# Side chains at the interface of a FliW minibinder

The starting design is an 83-residue helical minibinder that lays its third and fourth helices against the flagellar assembly factor FliW from Actinomycetes. All structures and binding outcomes here come from computation, and none has been measured.

Target sequence: MSLAPAHVHPVAPLPGLPEHLEFSLDGLDDDGILFALRSLADPAVRLFVVRPEAFFDGYAPGADADTREALALGEGDDPLLFVVVNPGAKGTPTTANLLAPVMVNPSTGAAAQVVLDGWPLRAPLG

Starting design: MTKKEAKKIVKKELKNLDDELIEIAEEVVDEVFSGSLDQYKFLKVEEELKEKVSDEAFEILFDVIVELYDKISIEILYDSLFN

Here is the predicted structure of the unmutated complex.
């Protein structure tokens, strides 16, 4: 399996983060499941993301043709999938955004947040 | 880390700042634990604080808040995902 790249660069700005064009992808666990996606311009700007296949059986969206071209994915190459997670609070579960995964070319770090259809914006975890 | 422990850290680390600044930091802690301050809203906290306080106070206050927000978030996420 391809390891997560140490750096990612969105091919178009991530929603809500228009001024941030390069990120580090910092591992937070020993199994490569939970990461902080931190802006290189400002490390206080970051998202927490997980590899969704570790938690959601049947969640394996593929990149469509436009996404594959934008990420420069070779034929037969699969992107890595990450989903933004929001930590829960008392009475509120931790959730994952299955509606809009971040897809990453593991060879180059090119990334895109892709809006899907039919998946929950706030899928409960834990 | 509990909310009570986080507020205790805020008061300790920021004790040389005026009470209004300490109250702002405690409000951020409350919002994190209530789930009302998501990651995108937190990104605007830096901009708002910079307009309200001296550069010296900002550096101290923001460093504490960012560190607590990250630490609390990571602990909650790790516990939710792996425990």
């Amino acid at each position: 399996m391809s390891l997560a790249p140490a750096h990612v660069h969105p091919v178009a700005p991530l929603p809500g983060l228009p001024e941030h064009l390069e990120f580090s992808l910092d591992g937070l666990d020993d199994d490569g499941i939970l990461f902080a996606l931190r802006s290189l311009a400002d490390p206080a700007v970051r998202l927490f993301v997980v590899r969704p296949e570790a938690f959601f059986d049947g969640y394996a969206p593929g990149a469509d043709a436009d996404t594959r071209e934008a990420l420069a994915l070779g034929e037969g190459d699969d992107p890595l999938l990450f989903v933004v997670v929001n930590p829960g609070a008392k009475g509120t579960p931790t959730t994952a955004n299955l509606l809009a995964p971040v897809m990453v070319n593991p060879s180059t770090g090119a990334a895109a947040q892709v809006v899907l259809d039919g998946w929950p914006l706030r899928a409960p975890l834990g | 880390m509990t909310k009570k422990e986080a507020k205790k850290i805020v008061k300790k680390e920021l004790k040389n700042l005026d009470d209004e600044l300490i109250e702002i930091a405690e409000e951020v802690v409350d919002e994190v634990f209530s789930g009302s301050l998501d990651q995108y809203k937190f990104l605007k906290v830096e901009e708002e604080l910079k307009e309200k306080v001296s550069d010296e106070a900002f550096e101290i206050l923001f460093d504490v808040i960012v560190e607590l927000y990250d630490k609390i978030s990571i602990e909650i996420l790790y516990d939710s995902l792996f425990n």

On binder helix 3, Q39 hydrogen-bonds to the target's R46 and N86 and to the backbone of F48 and V85, while Y40 rests on target G16, L17 and L47. Helix 4 crosses the target's strands, pairing binder D70 with target R38 and R46. Further along it, I74, L77, L81 and F82 cover a largely nonpolar patch that includes target L28, I33, L34, F48, F55 and V85.

Each mutant is built from and compared with the baseline, the best design up to that point.

## Helix 3 and the surrounding positions

What follows from Y40F and E46W in helix 3?

Result: The pair is predicted to impair binding. Without its hydroxyl, the binder's ring at 40 keeps target G16 and L17 but loses L47. W46 removes an acid from beside target D42, yet finds no lasting contact of its own. Either substitution could be responsible, and the starting design remains the baseline.

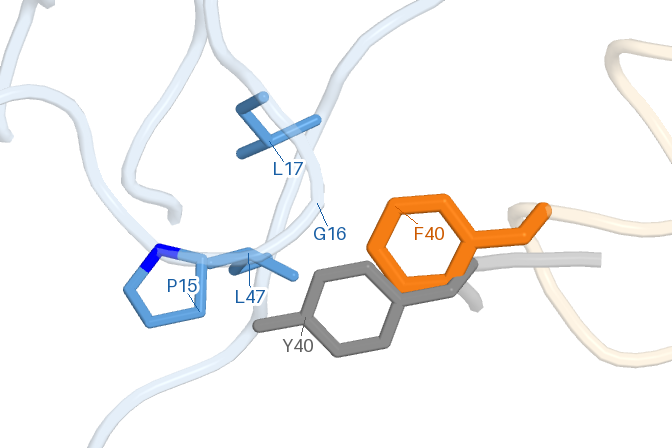
Y40F beside target P15, G16, L17 and L47, with the old side chain gray, the new one orange and the target's residues blue. Each close-up shows one of several predicted models, with close polar atoms joined by dashes; the text goes by what most predictions agree on, which may be fewer bonds.

How does the binder respond to F33L, S34T and Y78N?

Result: Predicted binding is essentially unchanged, so the baseline stays. Binder positions 33 and 34, in helix 2, only graze target A89 before and after. N78 gives up the tyrosine's contact with target D29 and merely brushes L28 and L34, which suggests that this contact contributes little.

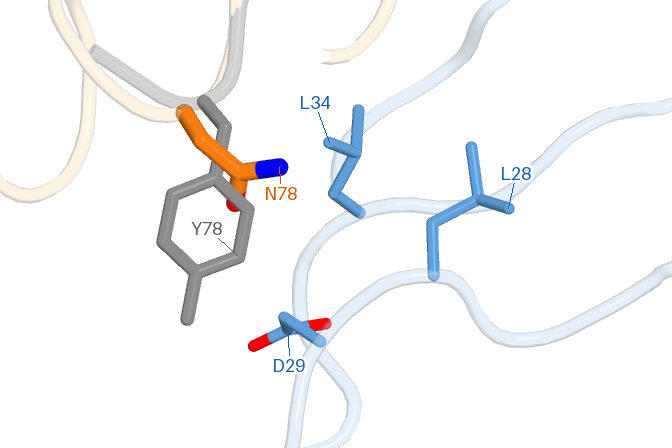
Y78N with target L28, D29 and L34.

What is the effect of L43D together with V66Q?

Result: The mutant is computed to be about as favorable as the baseline and is not kept. Binder D43 largely lets go of target V45, while Q66 still lies against A44. Binder Q39 trades its backbone bonds to target F48 and V85 for one to A44. This edge of the interface appears to tolerate polar side chains.

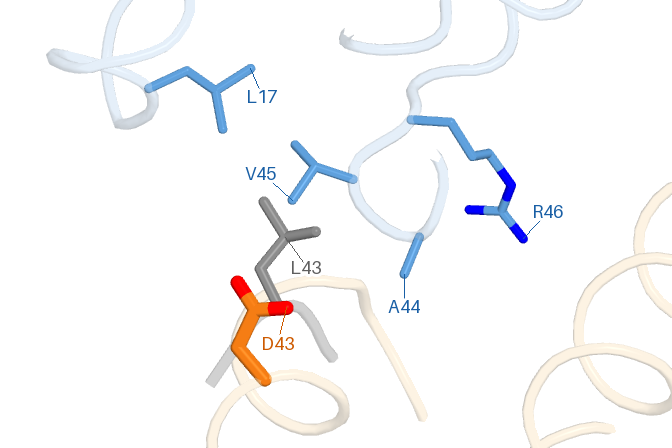
L43D near target L17, A44, V45 and R46.

How do Q39Y and F82K fare?

Result: They are expected to reduce affinity. Binder Y39 lies against target L17, V45, R46 and L47 but makes none of the glutamine's hydrogen bonds. At the tip of helix 4, K82 leaves the D29, I33 and L34 surface that phenylalanine covered. Both losses are plausible causes, and this mutant cannot separate them.

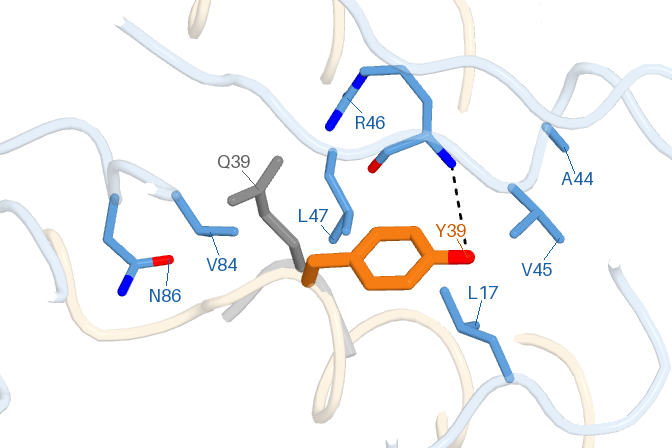
Q39Y among target L17, V45, R46, L47 and N86.

What happens when the loop substitution G35I accompanies Y40F?

Result: Predicted binding is reduced. Binder I35 makes no persistent contact, where glycine grazed target A89, and F40 holds only G16, losing L17 and L47. The ring's thinner packing may matter, as may replacing a flexible loop glycine with a branched residue.

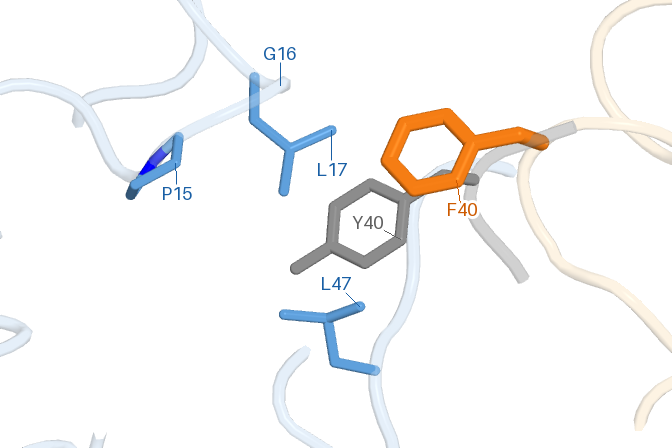
Y40F against target P15, G16, L17 and L47.

## Helix 4 across the target's strands

What do S80D and F82W do at the end of helix 4?

Result: They are predicted to destabilize the complex. Binder D80 keeps the serine's hydrogen bond to target T94 and adds one to its backbone, while W82 covers the same D29, I33 and L34 as before. These local contacts do not explain the outcome. Binder Q39 loses bonds to target F48, V85 and N86, but its contacts also shift in a mutant that fares no worse.

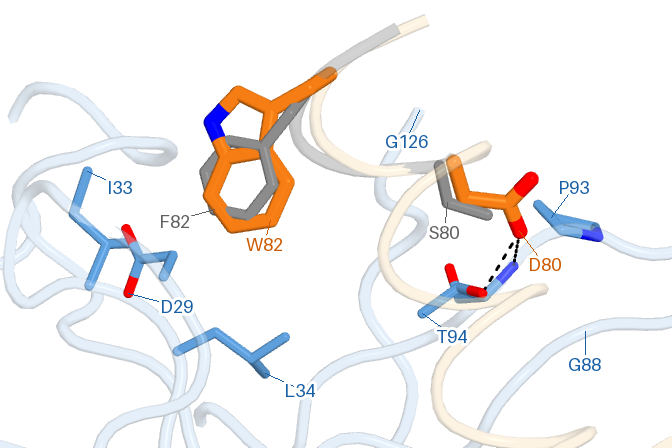
F82W and S80D with target D29, I33, L34 and T94.

What does S73G do on its own?

Result: It is computed to be unfavorable. The binder's serine sits against target F48, whereas glycine scarcely reaches F48 or P87. Even a small side chain seems to fill useful space here, and glycine may also loosen the helix where it crosses the target.

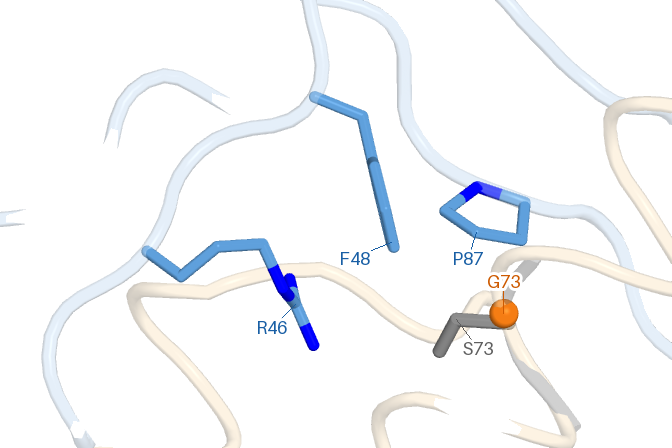
S73G next to target R46, F48 and P87.

What comes of combining F33V, Y40F and I76E?

Result: The combination is predicted to impair binding. Binder V33 drifts clear of the target, F40 retains only L17, and E76 abandons the P87 and G88 loop, a surface better matched to isoleucine than to a charge. Every mutant carrying Y40F has lower predicted affinity, though the substitution never appears alone.

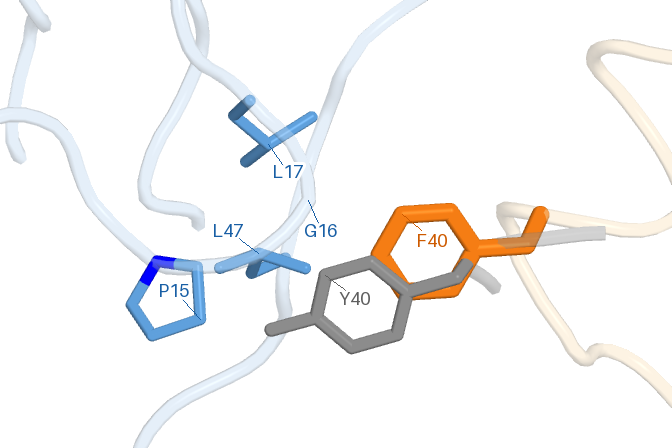
Y40F alongside target P15, G16, L17 and L47.

How does helix 4 take V66A, I74N and F82L?

Result: Predicted binding is greatly reduced, and no reliable bound arrangement emerges. In the baseline, binder V66 meets target A44, I74 meets L28 and F48, and F82 meets D29, I33 and L34. Placing a polar amide against leucine and phenylalanine is a likely problem, but shrinking the other side chains could contribute.

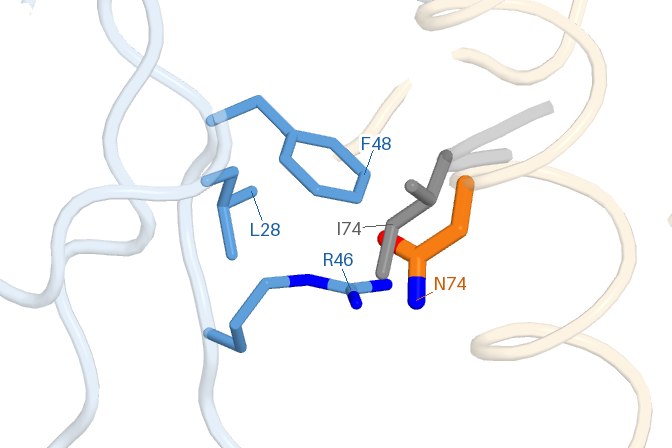
I74N with target L28, R46 and F48.

## The binder's scaffold and helix 3

What follows from E13K in helix 1 and S34A in helix 2?

Result: The pair is expected to enhance affinity and becomes the new baseline. Binder position 13 has no regular target contact in either form, and A34 grazes target A89 just as serine did. The contacts offer no explanation, although alanine's helix preference or the altered charge might help. Binder Q39 loses its bonds to target F48, V85 and N86, so those particular partners appear dispensable.

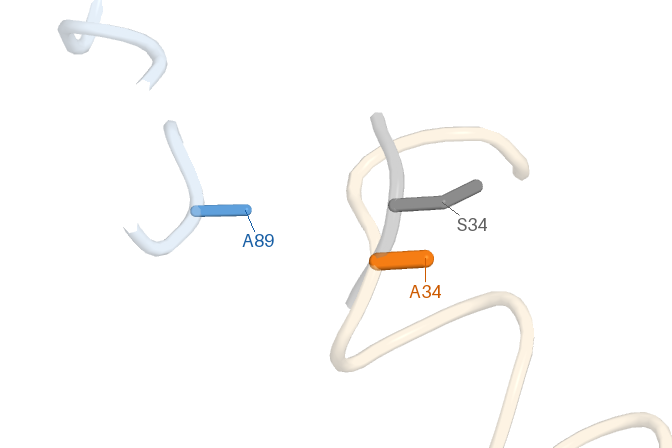
S34A near target A89.

What is the effect of Q39Y by itself?

Result: It is predicted to destabilize the complex. In this baseline, binder Q39 hydrogen-bonds to the backbone of target A44 and lies against R46 and L47. Tyrosine touches L17 and L47 without forming that bond. With the substitution isolated, the inference is that a slim amide suits this stretch of target backbone better than a bulky ring.

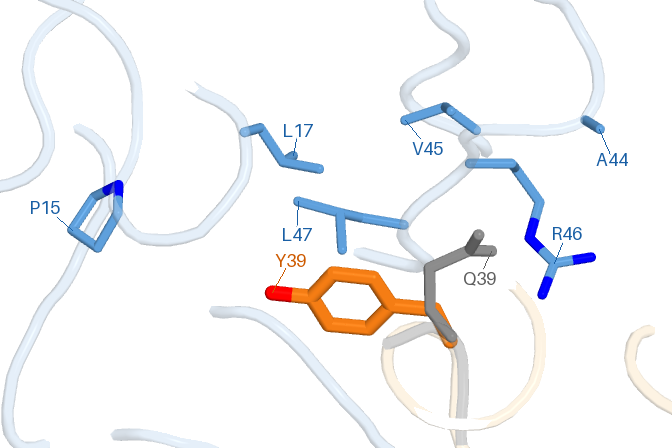
Q39Y with target L17, A44, V45, R46 and L47.

How does L61G in helix 4 fare?

Result: Predicted binding is improved, and the substitution joins the baseline. Neither leucine nor glycine at binder position 61 holds a contact with the target, so the interface does not account for the gain. Glycine usually weakens helices, which makes this a poor basis for a general rule.

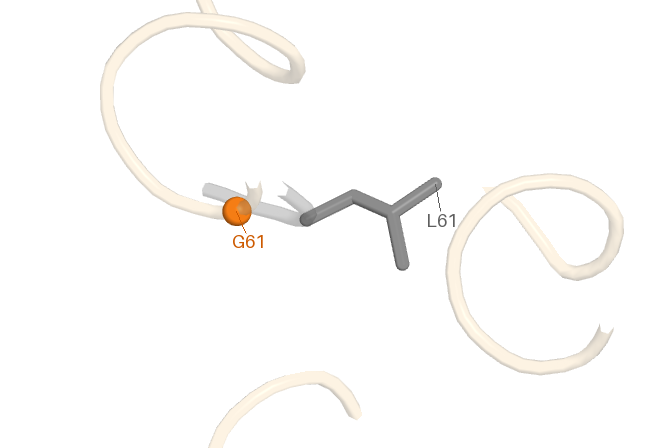
L61G, with no target residue close enough to be drawn.

## The contact faces of helices 3 and 4

What happens with D70V and Y78L?

Result: Together they are predicted to impair binding severely. Valine cannot form binder D70's salt bridges to target R38 and R46, and the binder shifts position. V70 now meets target L34, F48 and P87, while L78 moves from the tyrosine's place at D29 to I33 and F55. The salt bridges may be what holds helix 4 in register.

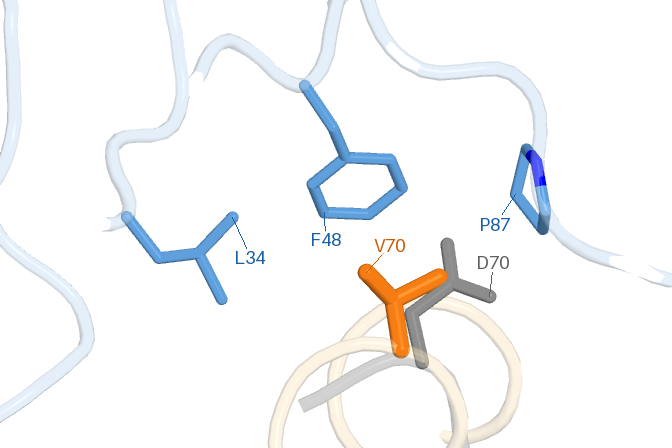
D70V near target L34, F48 and P87, with the baseline binder overlaid on the mutant's pose.

What do I76K and L77N do?

Result: They are computed to be highly unfavorable, leaving no dependable model of the complex. In the baseline, binder I76 rests on target P87, and L77 nestles among L34, F48, V85 and P87. Burying asparagine in that nonpolar pocket is probably costly, though the lysine's share is unknown.

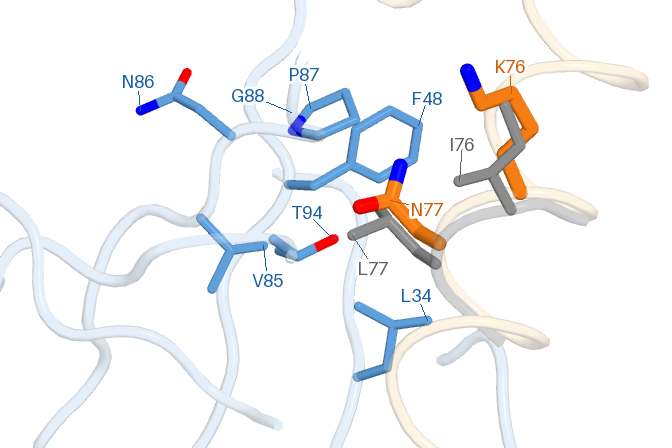
L77N and I76K with target L34, F48, V85 and P87.

How do Q39D and E46D affect the design?

Result: They are expected to reduce affinity sharply. Binder D39 gains a salt bridge to target R46 but loses the glutamine's bonds to the backbone of A44 and R46. Unlike an amide, a carboxylate cannot donate hydrogen bonds, which may explain the poor trade. Binder D46 meanwhile keeps a negative charge beside target D42.

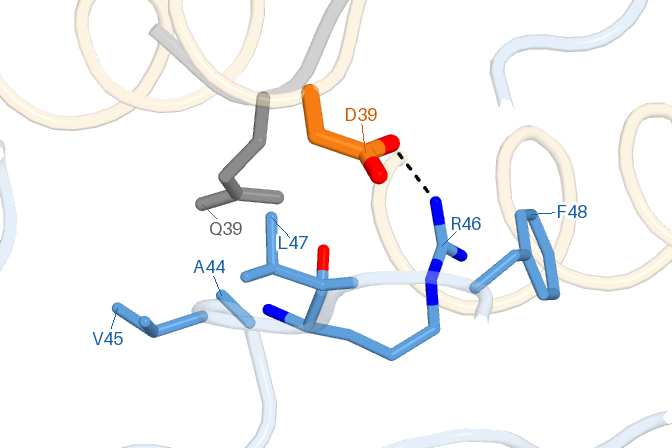
Q39D beside target A44, V45, R46 and L47.

What comes of Y69I with L77F?

Result: Predicted binding is much reduced. Binder I69 barely reaches target R46, which the tyrosine lay against. F77 keeps target L34 and V85 and reaches V50, T94 and L125, but loses F48 and P87. The pocket may need leucine's shape as well as its nonpolar character, although the loss at 69 could also be responsible.

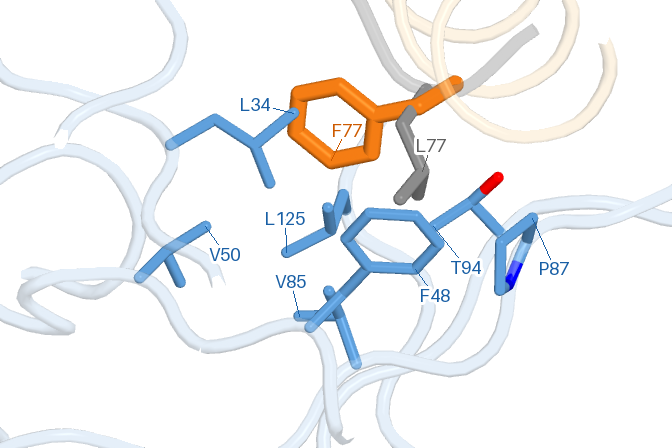
L77F among target L34, F48, V50, V85, P87, T94 and L125.

## Polar and charged positions

What is the effect of F33Y, D38N and Y78L?

Result: The mutant is predicted to stabilize the complex and is adopted as the baseline. Binder Y33 and N38 only skim target A89 and N86, as their predecessors did. L78 exchanges the tyrosine's contact with acidic D29 for one with target L34, a natural partner for leucine. That may supply the gain, but it is not isolated.

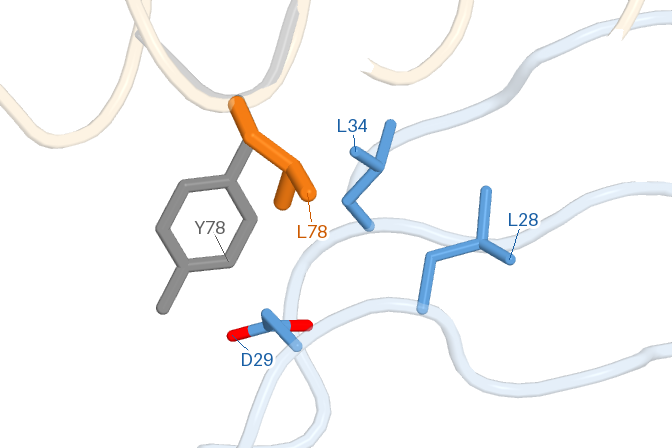
Y78L with target L28, D29 and L34.

What does D70V do as a single substitution?

Result: It is predicted to destabilize the complex greatly, and no convincing placement of the binder remains. The baseline's D70 pairs with target R38 and R46, and valine offers those arginines no countercharge. This points to D70V as the main fault in its earlier pairing with Y78L.

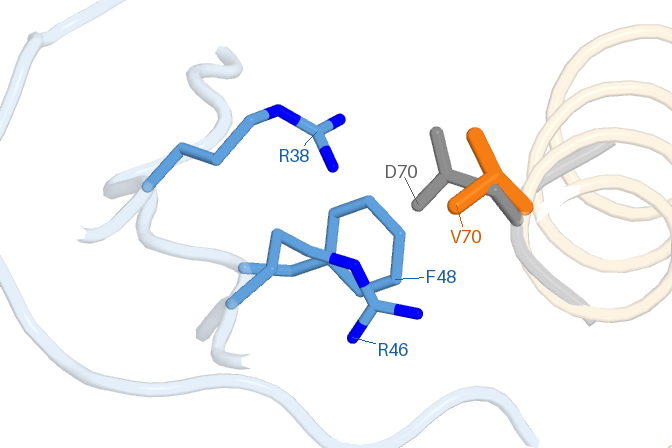
D70V near target R38, R46 and F48, with the mutant overlaid on the baseline's pose.

How do F42L and E46R in helix 3 fare?

Result: They are predicted to improve binding, and both are kept. Binder R46 forms a salt bridge with target D42, where glutamate placed like charges together, while binder L42 only brushes target A44 and R46. Elsewhere, binder Q39 gains a hydrogen bond to target R46, and L43 regains V45. Charge reversal is the likeliest explanation, consistent with tryptophan and aspartate making no such bridge, though F42L may contribute.

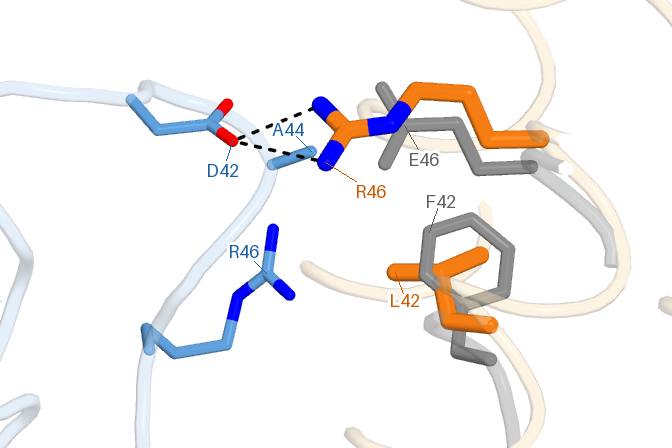
E46R and F42L with target D42, A44 and R46.

## What FliW wants from a binder

The best design carries E13K, F33Y, S34A, D38N, F42L, E46R, L61G and Y78L. Its interface is modelled with confidence, and its predicted binding is far better than the starting design's.

Final design: MTKKEAKKIVKKKLKNLDDELIEIAEEVVDEVYAGSLNQYKLLKVREELKEKVSDEAFEIGFDVIVELYDKISIEILLDSLFN

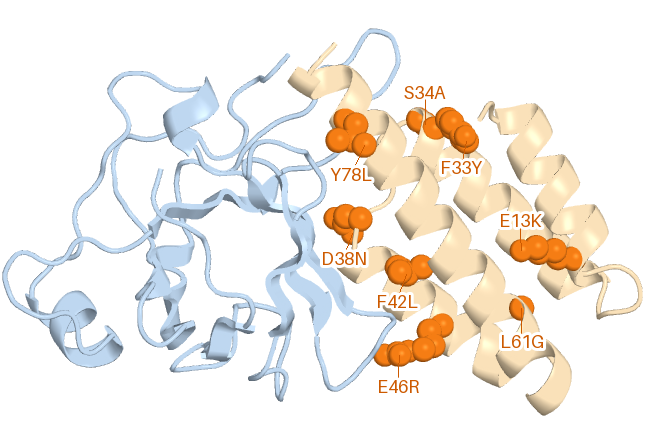
The whole final complex, with the target pale blue, the binder pale orange and side chains that differ from the start as orange spheres.

The predictions favor an acid at binder position 70 facing target R38 and R46, glutamine at 39 to bond with the target backbone, and a side chain such as serine at 73 against F48. Single substitutions support each of these.

With less direct evidence, they favor a nonpolar face on helix 4: I74 on target L28 and F48, I76 on P87, L77 in its pocket, and L78, L81 and F82 around L34. They also lean toward tyrosines at binder positions 40 and 69, and arginine at 46 opposite target D42. Binder positions 43 and 66 appear more forgiving.

The predictions argue against valine at 70, tyrosine or aspartate at 39, glycine at 73, polar residues in the nonpolar face and a larger ring at 77. A new salt bridge or hydrogen bond does not by itself ensure better predicted binding, especially when it costs an existing contact.